Biochemist: Which surface does this nanobody cover on its target, a cytoplasmic protein from Myxococcia?

The target sequence is: MVVGVCQISLSLPGVTSLKAKRSIVRKVLDRTANRFNVSAAEVGHQDSHRQAVLGFAVVSGDRRHANAMLDSIASFVEGASDAVVMERSTELVSMGDLGGWVD

The starting nanobody is: QVQLVESGGGLVQPGGSLRLSCAASGFTFSTSVMTWVRQAPGKGPEWIAVIFLDIVLHRTDSTKGRFTISRDNAKNTLYLQMTSLKPEDTALYYCAKGDSSRPGRLRRGPGTQVTVSS

Structure prediction before any mutation:
């Protein structure tokens, strides 16, 4: 089992209120979670109307599938609104690699 | 330097409860994948639960409904609430995080011992 996580930082040009930002972010999160059957949340800049950080997580049988899902999610998010993707970060955790972990 | 220090283990009777804590430092805790792993004597390690942000991504079947993973980002602390403890839960319990510089590897603390005996 592999856990893949992704954070996507967004800039929201032209958004002038927290209410408008939250509506856009909720729509993106809900559409992405439903489209890919994944866990999603806003995880940064909650008090800013100009920025957001979205978090996504997938559980998969293998690393290749997890990476493909995260790439598809990122592409979907990029196309789902007028928000500008500023940064993306990805981390994979292998559940079968416990015997080699120490530092 | 990444540091993870587990605490809260001990000797308990079957049916008892414990809460394990993991103090984290040296990295951005709030955005890290965090997990609890246990290892019983003579056995391989077992994933208990995985959390990202405030979302539980995985729970092992053997502890489902009895153990709850959570985190407090203001205190940089990961928790494992354990209830209805059984002798087979006797193990060394590790807090661990993903390591982006070593994909597929975890960093862990020294562990805290939980012993459940009748």

Structural biologist: It covers a largely hydrophobic face of beta strands, including target V3, V5, A57, V93 and M95, plus loop residues L98 and W101. Numbering is sequential along each chain, without an antibody scheme. However plausible, all structures and binding effects here are computed, not measured.

Biochemist: What consequence does V to I at nanobody position 33 have for binding?

Structural biologist: Predicted binding becomes weaker, so valine stays. In CDR1, it rests against target V5 and V93. The mutant cannot be placed reliably, so its contacts offer no explanation.

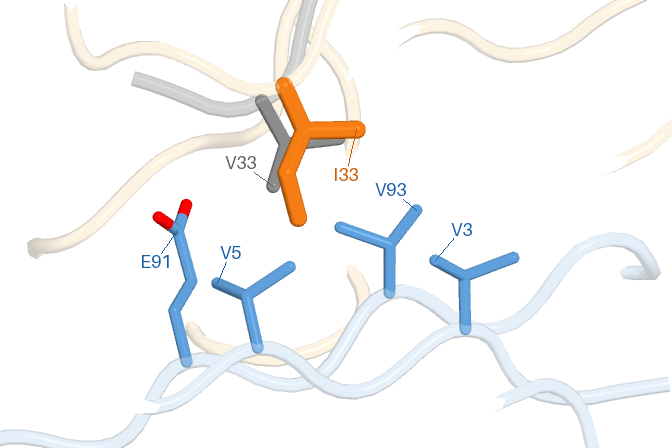
V to I at position 33, with the old side chain gray, the new one orange, and target V3, V5, E91 and V93 blue. Throughout, dashed lines are the polar contacts of just the one model drawn; a bond that most other predictions lack is treated as absent in the text.

Biochemist: Does F to Y at position 52, with I to N at position 55, enhance binding?

Structural biologist: No, predicted binding is essentially unaltered, and neither CDR2 mutation is kept. Tyrosine retains phenylalanine's contacts with target V5 and G55 and adds F56 and A57, while asparagine meets target S39 as isoleucine does. Opposing effects could be cancelling.

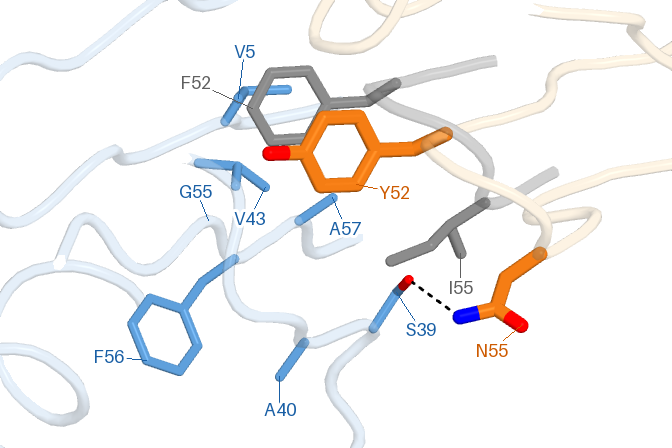
F to Y at position 52 and I to N at position 55, with target V5, S39, G55, F56 and A57.

Biochemist: Identify the impact of V to I at position 33 together with F to W at position 52.

Structural biologist: Predicted binding strength increases, making this the best design so far. Isoleucine adds target V3 to V5 and V93, and tryptophan reaches beyond target V5 and G55 to V43, F56 and A57. The larger side chains probably cover the hydrophobic face better. Since isoleucine alone fares worse, the gain seems to need tryptophan, by itself or in partnership.

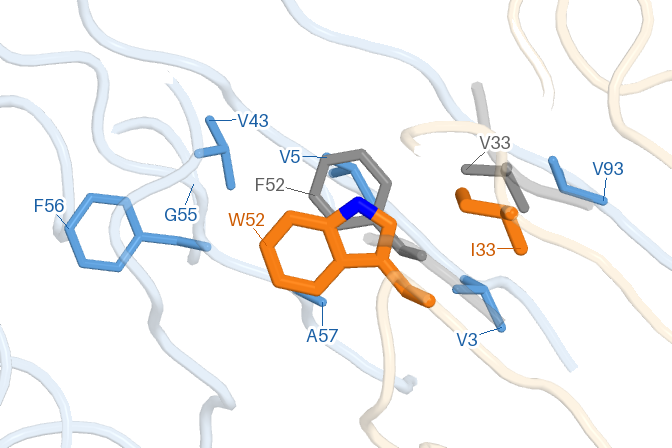
V to I at position 33 and F to W at position 52, with target V3, V5, V43, F56, A57 and V93.

Biochemist: Compared with the best design so far, does L to G at position 53 improve binding?

Structural biologist: No, modelled binding declines, and leucine stays. Glycine gives up this CDR2 residue's contact with target V43, the nanobody shifts, and its G104 loses a backbone hydrogen bond to target L92. Leucine may help anchor the loop.

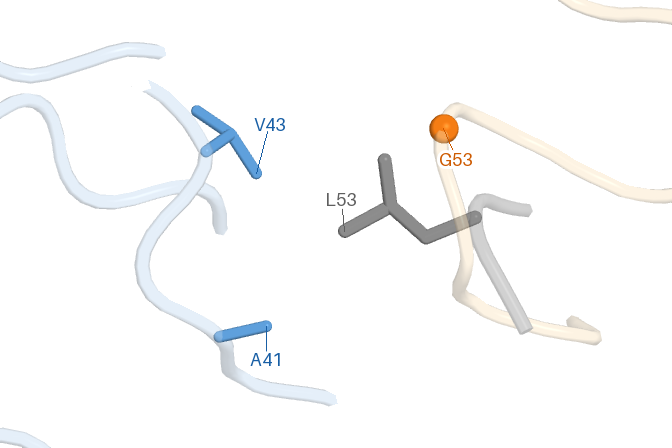
L to G at position 53, with target A41 and V43.

Biochemist: Does R to D at position 107 strengthen binding?

Structural biologist: Yes, predicted binding is much stronger, and the mutation is carried forward. The CDR3 arginine lies against target V102 and hydrogen-bonds to the backbone of target D103, whereas aspartate makes no lasting contact. The nanobody repositions, bringing its I33 and T35 onto target M95 and its P45 onto target W101, while giving up some other packing. The benefit may come from that new seating.

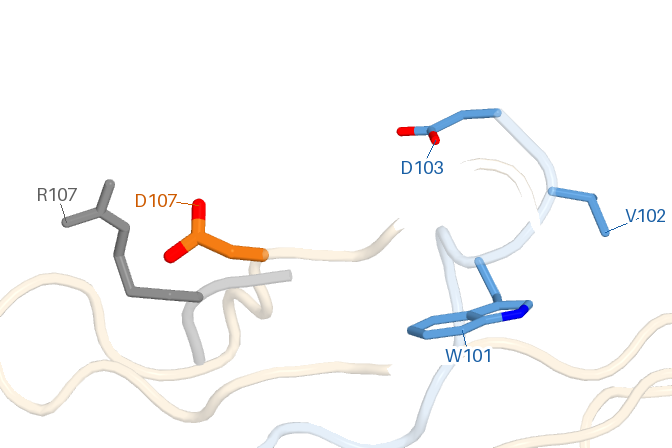
R to D at position 107, with target W101, V102 and D103.

Biochemist: What does P to L at position 103 do to binding?

Structural biologist: Computed binding becomes far weaker, so proline stays. This CDR3 proline only grazes target S94, and leucine finds no stable partner. Neighbouring binder G104 loses its backbone hydrogen bond to target S94, suggesting that proline's rigid ring holds the loop in shape.

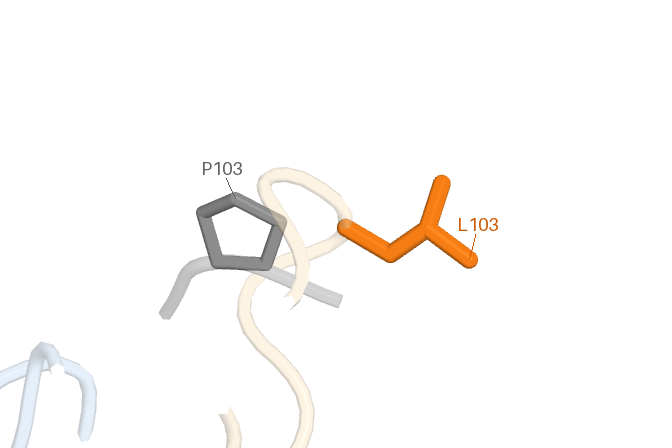
P to L at position 103, with the old binder laid onto the new pose.

Biochemist: Does the mutant with I to T at position 55 bind better?

Structural biologist: No, it greatly reduces predicted binding and is dropped. Isoleucine now lies against target S39, A41 and G55, while the smaller, more polar threonine only brushes S39. Binder I33 and T35 also lose target M95. Lost packing is a plausible cause, although the earlier asparagine, paired with tyrosine at position 52, suggests that the cost depends on context.

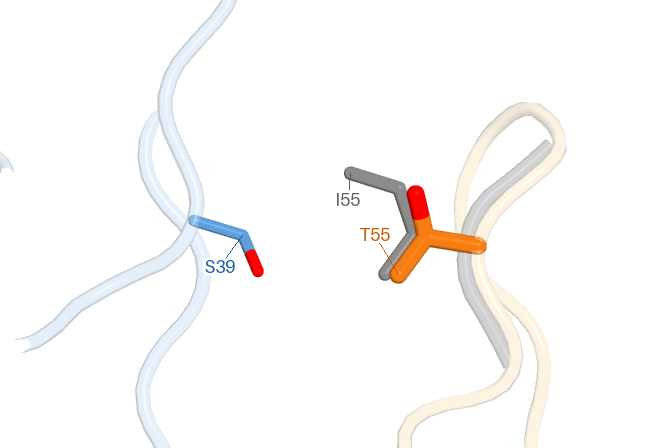
I to T at position 55, with target S39 and the old binder overlaid on the new pose.

Biochemist: What is the impact of W to L at position 52 on binding strength?

Structural biologist: It decreases sharply in the prediction, so tryptophan stays. In the current pose its rings span target V5, Q7 and G55, while leucine reaches only V5. Being hydrophobic is apparently insufficient without that breadth.

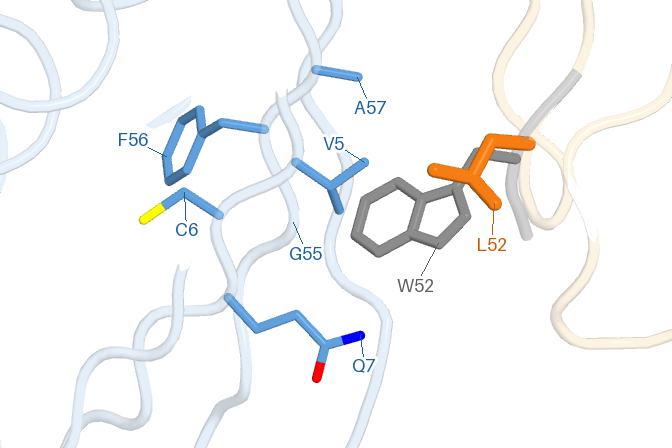
W to L at position 52, with target V5, Q7 and G55.

Biochemist: Against the best design so far, is binding improved by P to N at position 103?

Structural biologist: No, predicted binding declines steeply, and proline is retained. Asparagine trades a faint contact with target S94 for faint ones with target R63 and D97, and binder S100 loses its hydrogen bond to target E91. Again, the loop's shape may be disturbed.

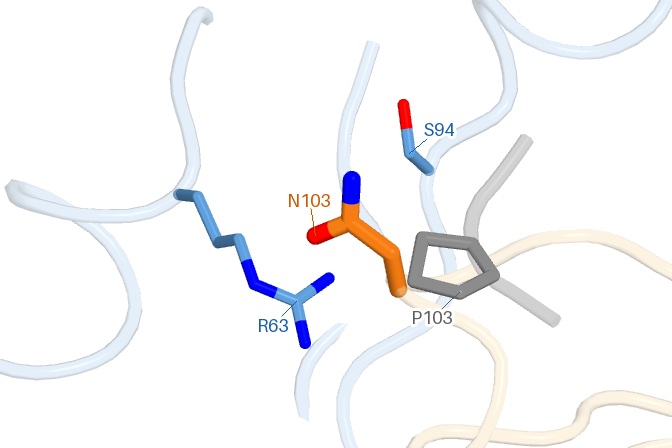
P to N at position 103, with target R63 and S94.

Biochemist: Do D to V at position 54 and G to S at position 98 together strengthen binding?

Structural biologist: No, expected binding stays about the same, and neither is kept. In CDR2, valine skims target A41, E42 and V43, where aspartate has no consistent contact. In CDR3, serine replaces glycine's light touch on target V93 and M95 with a hydrogen bond to target E91. Binder I33 loses target V3 and M95, perhaps offsetting any gain.

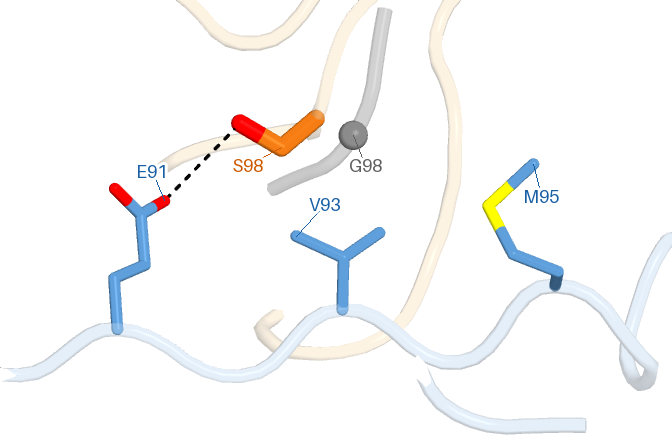
G to S at position 98, with target E91, V93 and M95.

Biochemist: What consequence does H to M at position 58 have?

Structural biologist: Predicted binding becomes stronger, and this mutant is now the best design so far. The CDR2 histidine sits against target M1, while methionine only just reaches target V59. A flexible, nonpolar side chain may suit these surroundings, but the contacts do not explain the gain.

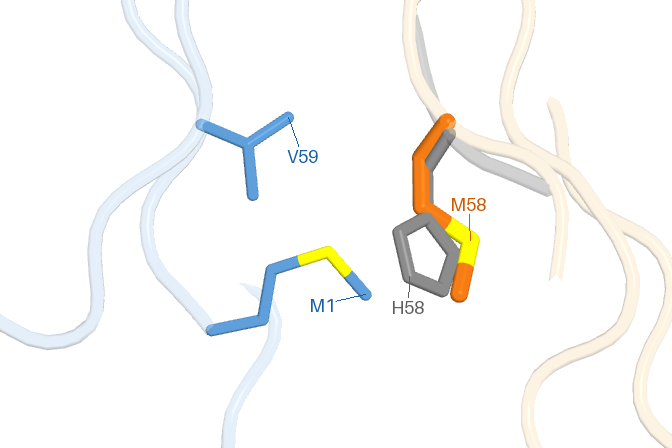
H to M at position 58, with target M1 and V59.

Biochemist: Does L to I at position 106 enhance binding?

Structural biologist: No, it strongly reduces modelled binding, so leucine stays. This CDR3 leucine bridges target M95 and W101. Isoleucine keeps only W101, and binder G104 loses its backbone bond to target S94. The two side chains are the same size, so branching nearer the backbone probably spoils the fit.

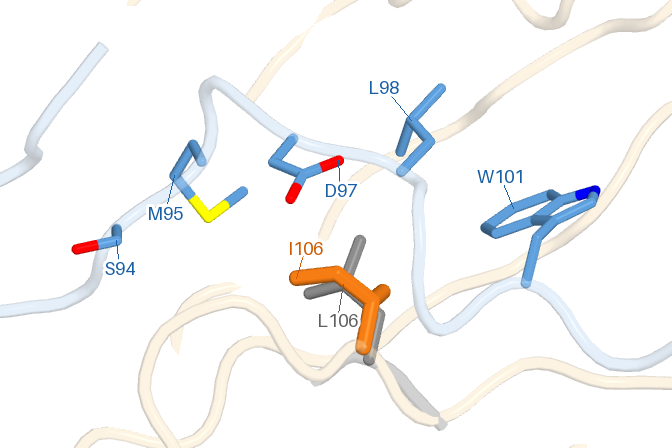
L to I at position 106, with target S94, M95 and W101.

Biochemist: Identify the impact of I to V at position 33 combined with D to Y at position 107.

Structural biologist: Predicted binding strength decreases greatly, and both are discarded. Valine keeps target V3, V93 and M95 but loses V5, and tyrosine, like aspartate, has no settled contact. The backbone bond from binder G104 to target S94 also disappears. Neither mutation can be blamed separately.

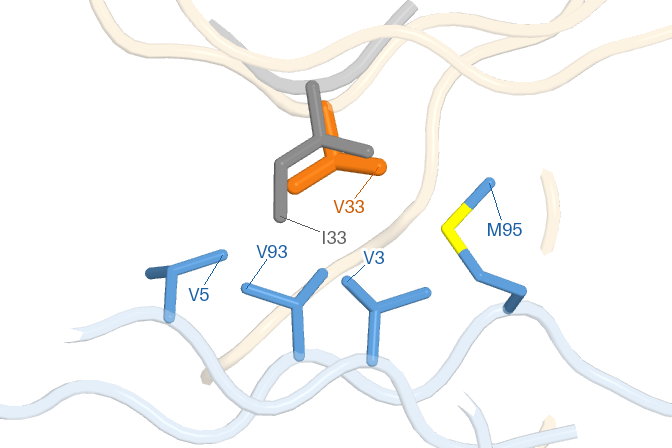
I to V at position 33, with target V3, V5, V93 and M95.

Biochemist: Does W to F at position 52, with D to G at position 99, improve on the best design so far?

Structural biologist: No, computed binding declines severely, so neither is adopted. Beforehand, tryptophan covers target V5, Q7 and G55, and the CDR3 aspartate grazes target V93. A smaller ring and a looser loop could both hurt, but the mutant has no trustworthy placement to show this.

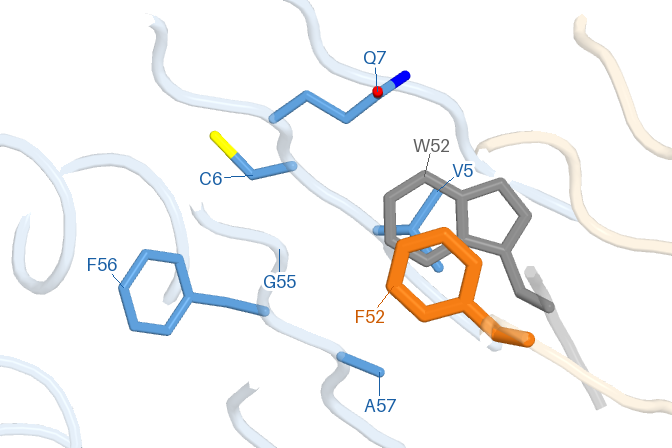
W to F at position 52, with target V5, Q7 and G55.

Biochemist: Does D to F at position 99 strengthen binding?

Structural biologist: No, predicted binding gets much weaker, and aspartate stays. Phenylalanine extends the marginal contact with target V93 to E91 and L92 without settling on any. The pose moves, and binder I33 and T35 lose target M95, suggesting that the ring is hard to accommodate.

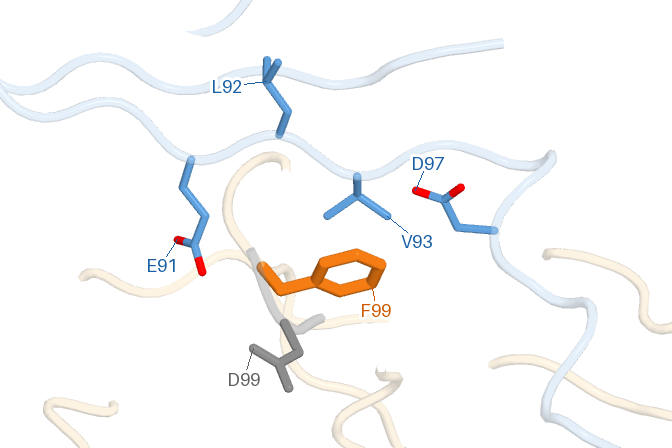
D to F at position 99, with target E91, L92, V93 and D97.

Biochemist: What happens to binding with P to G at position 103?

Structural biologist: It is predicted to become far weaker, so proline remains. Glycine loses the light contact with target S94, and binder I33, V50 and L57 lose target V5, M1 and V59, respectively. Hydrophobic, polar and tiny replacements all fare badly, which points to proline's backbone constraint.

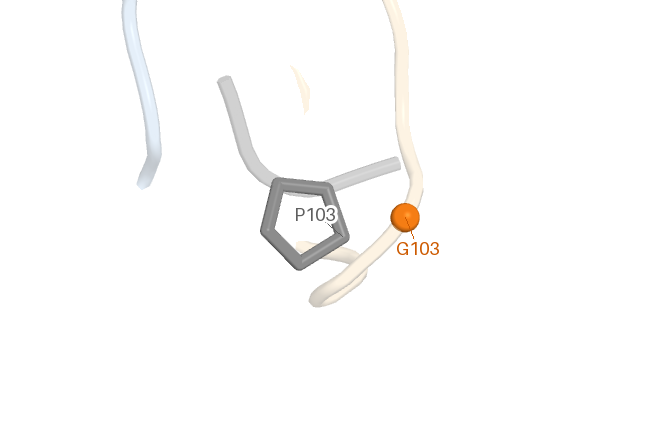
P to G at position 103, with the old binder superimposed on the new pose.

Biochemist: Does G to W at position 98 enhance binding?

Structural biologist: No, it greatly reduces expected binding, and glycine stays. Where glycine merely brushes target V93 and M95, tryptophan presses on both and hydrogen-bonds to target D97 and the S94 backbone. However, the nanobody shifts, and its I33 and T35 lose target M95. The local gains seem to cost a better overall fit.

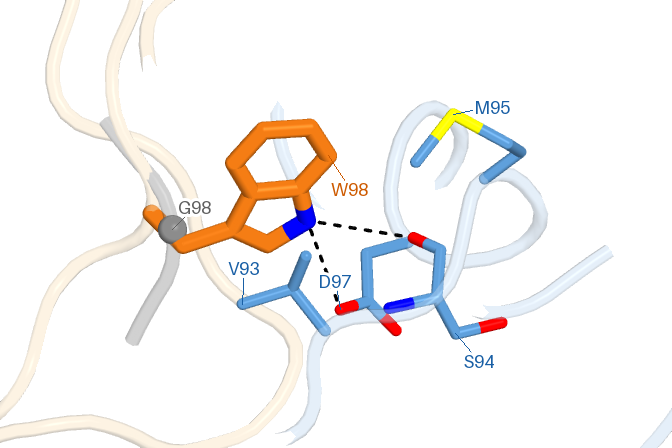
G to W at position 98, with target V93, S94, M95 and D97.

Biochemist: Which design ranks best overall?

Structural biologist: The one combining V to I at position 33, F to W at position 52, H to M at position 58 and R to D at position 107. Its predicted binding is far better than the starting nanobody's, and its interface is modelled with confidence.

Its sequence is: QVQLVESGGGLVQPGGSLRLSCAASGFTFSTSIMTWVRQAPGKGPEWIAVIWLDIVLMRTDSTKGRFTISRDNAKNTLYLQMTSLKPEDTALYYCAKGDSSRPGRLDRGPGTQVTVSS

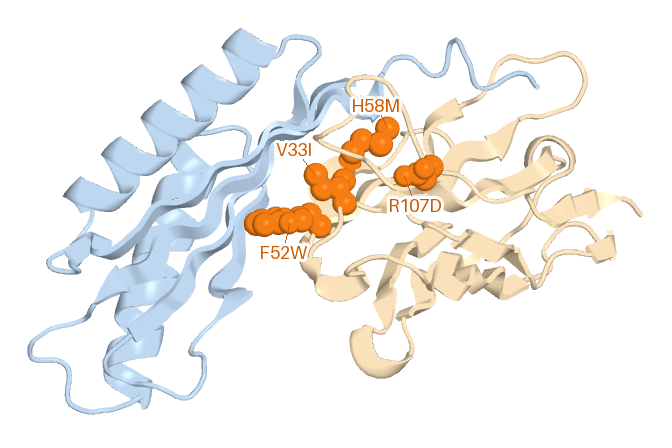
The final complex, with the target pale blue, the binder pale orange and side chains that differ from the start as orange spheres.

Biochemist: So what does this target want from a binder?

Structural biologist: The predictions favor broad hydrophobic coverage of the strands. Binder I33 meets target V3, V5, V93 and M95, the large aromatic at position 52 covers target V5, Q7 and G55, and aliphatic residues at 53 and 55 hold target V43 and S39 to A41. The binder's framework residues V37, P45, W47 and Y94 surround target L98 and W101, while its leucine at 106 bridges target M95 and W101.

They also favor binder residues with little direct contact: methionine at 58, aspartate at 107 and proline at 103, next to the backbone bond with target S94. They argue against shrinking binder positions 52, 53 or 55, changing the branching at 106, or putting bulky aromatics at 98 or 99, where added contacts come with lost packing elsewhere.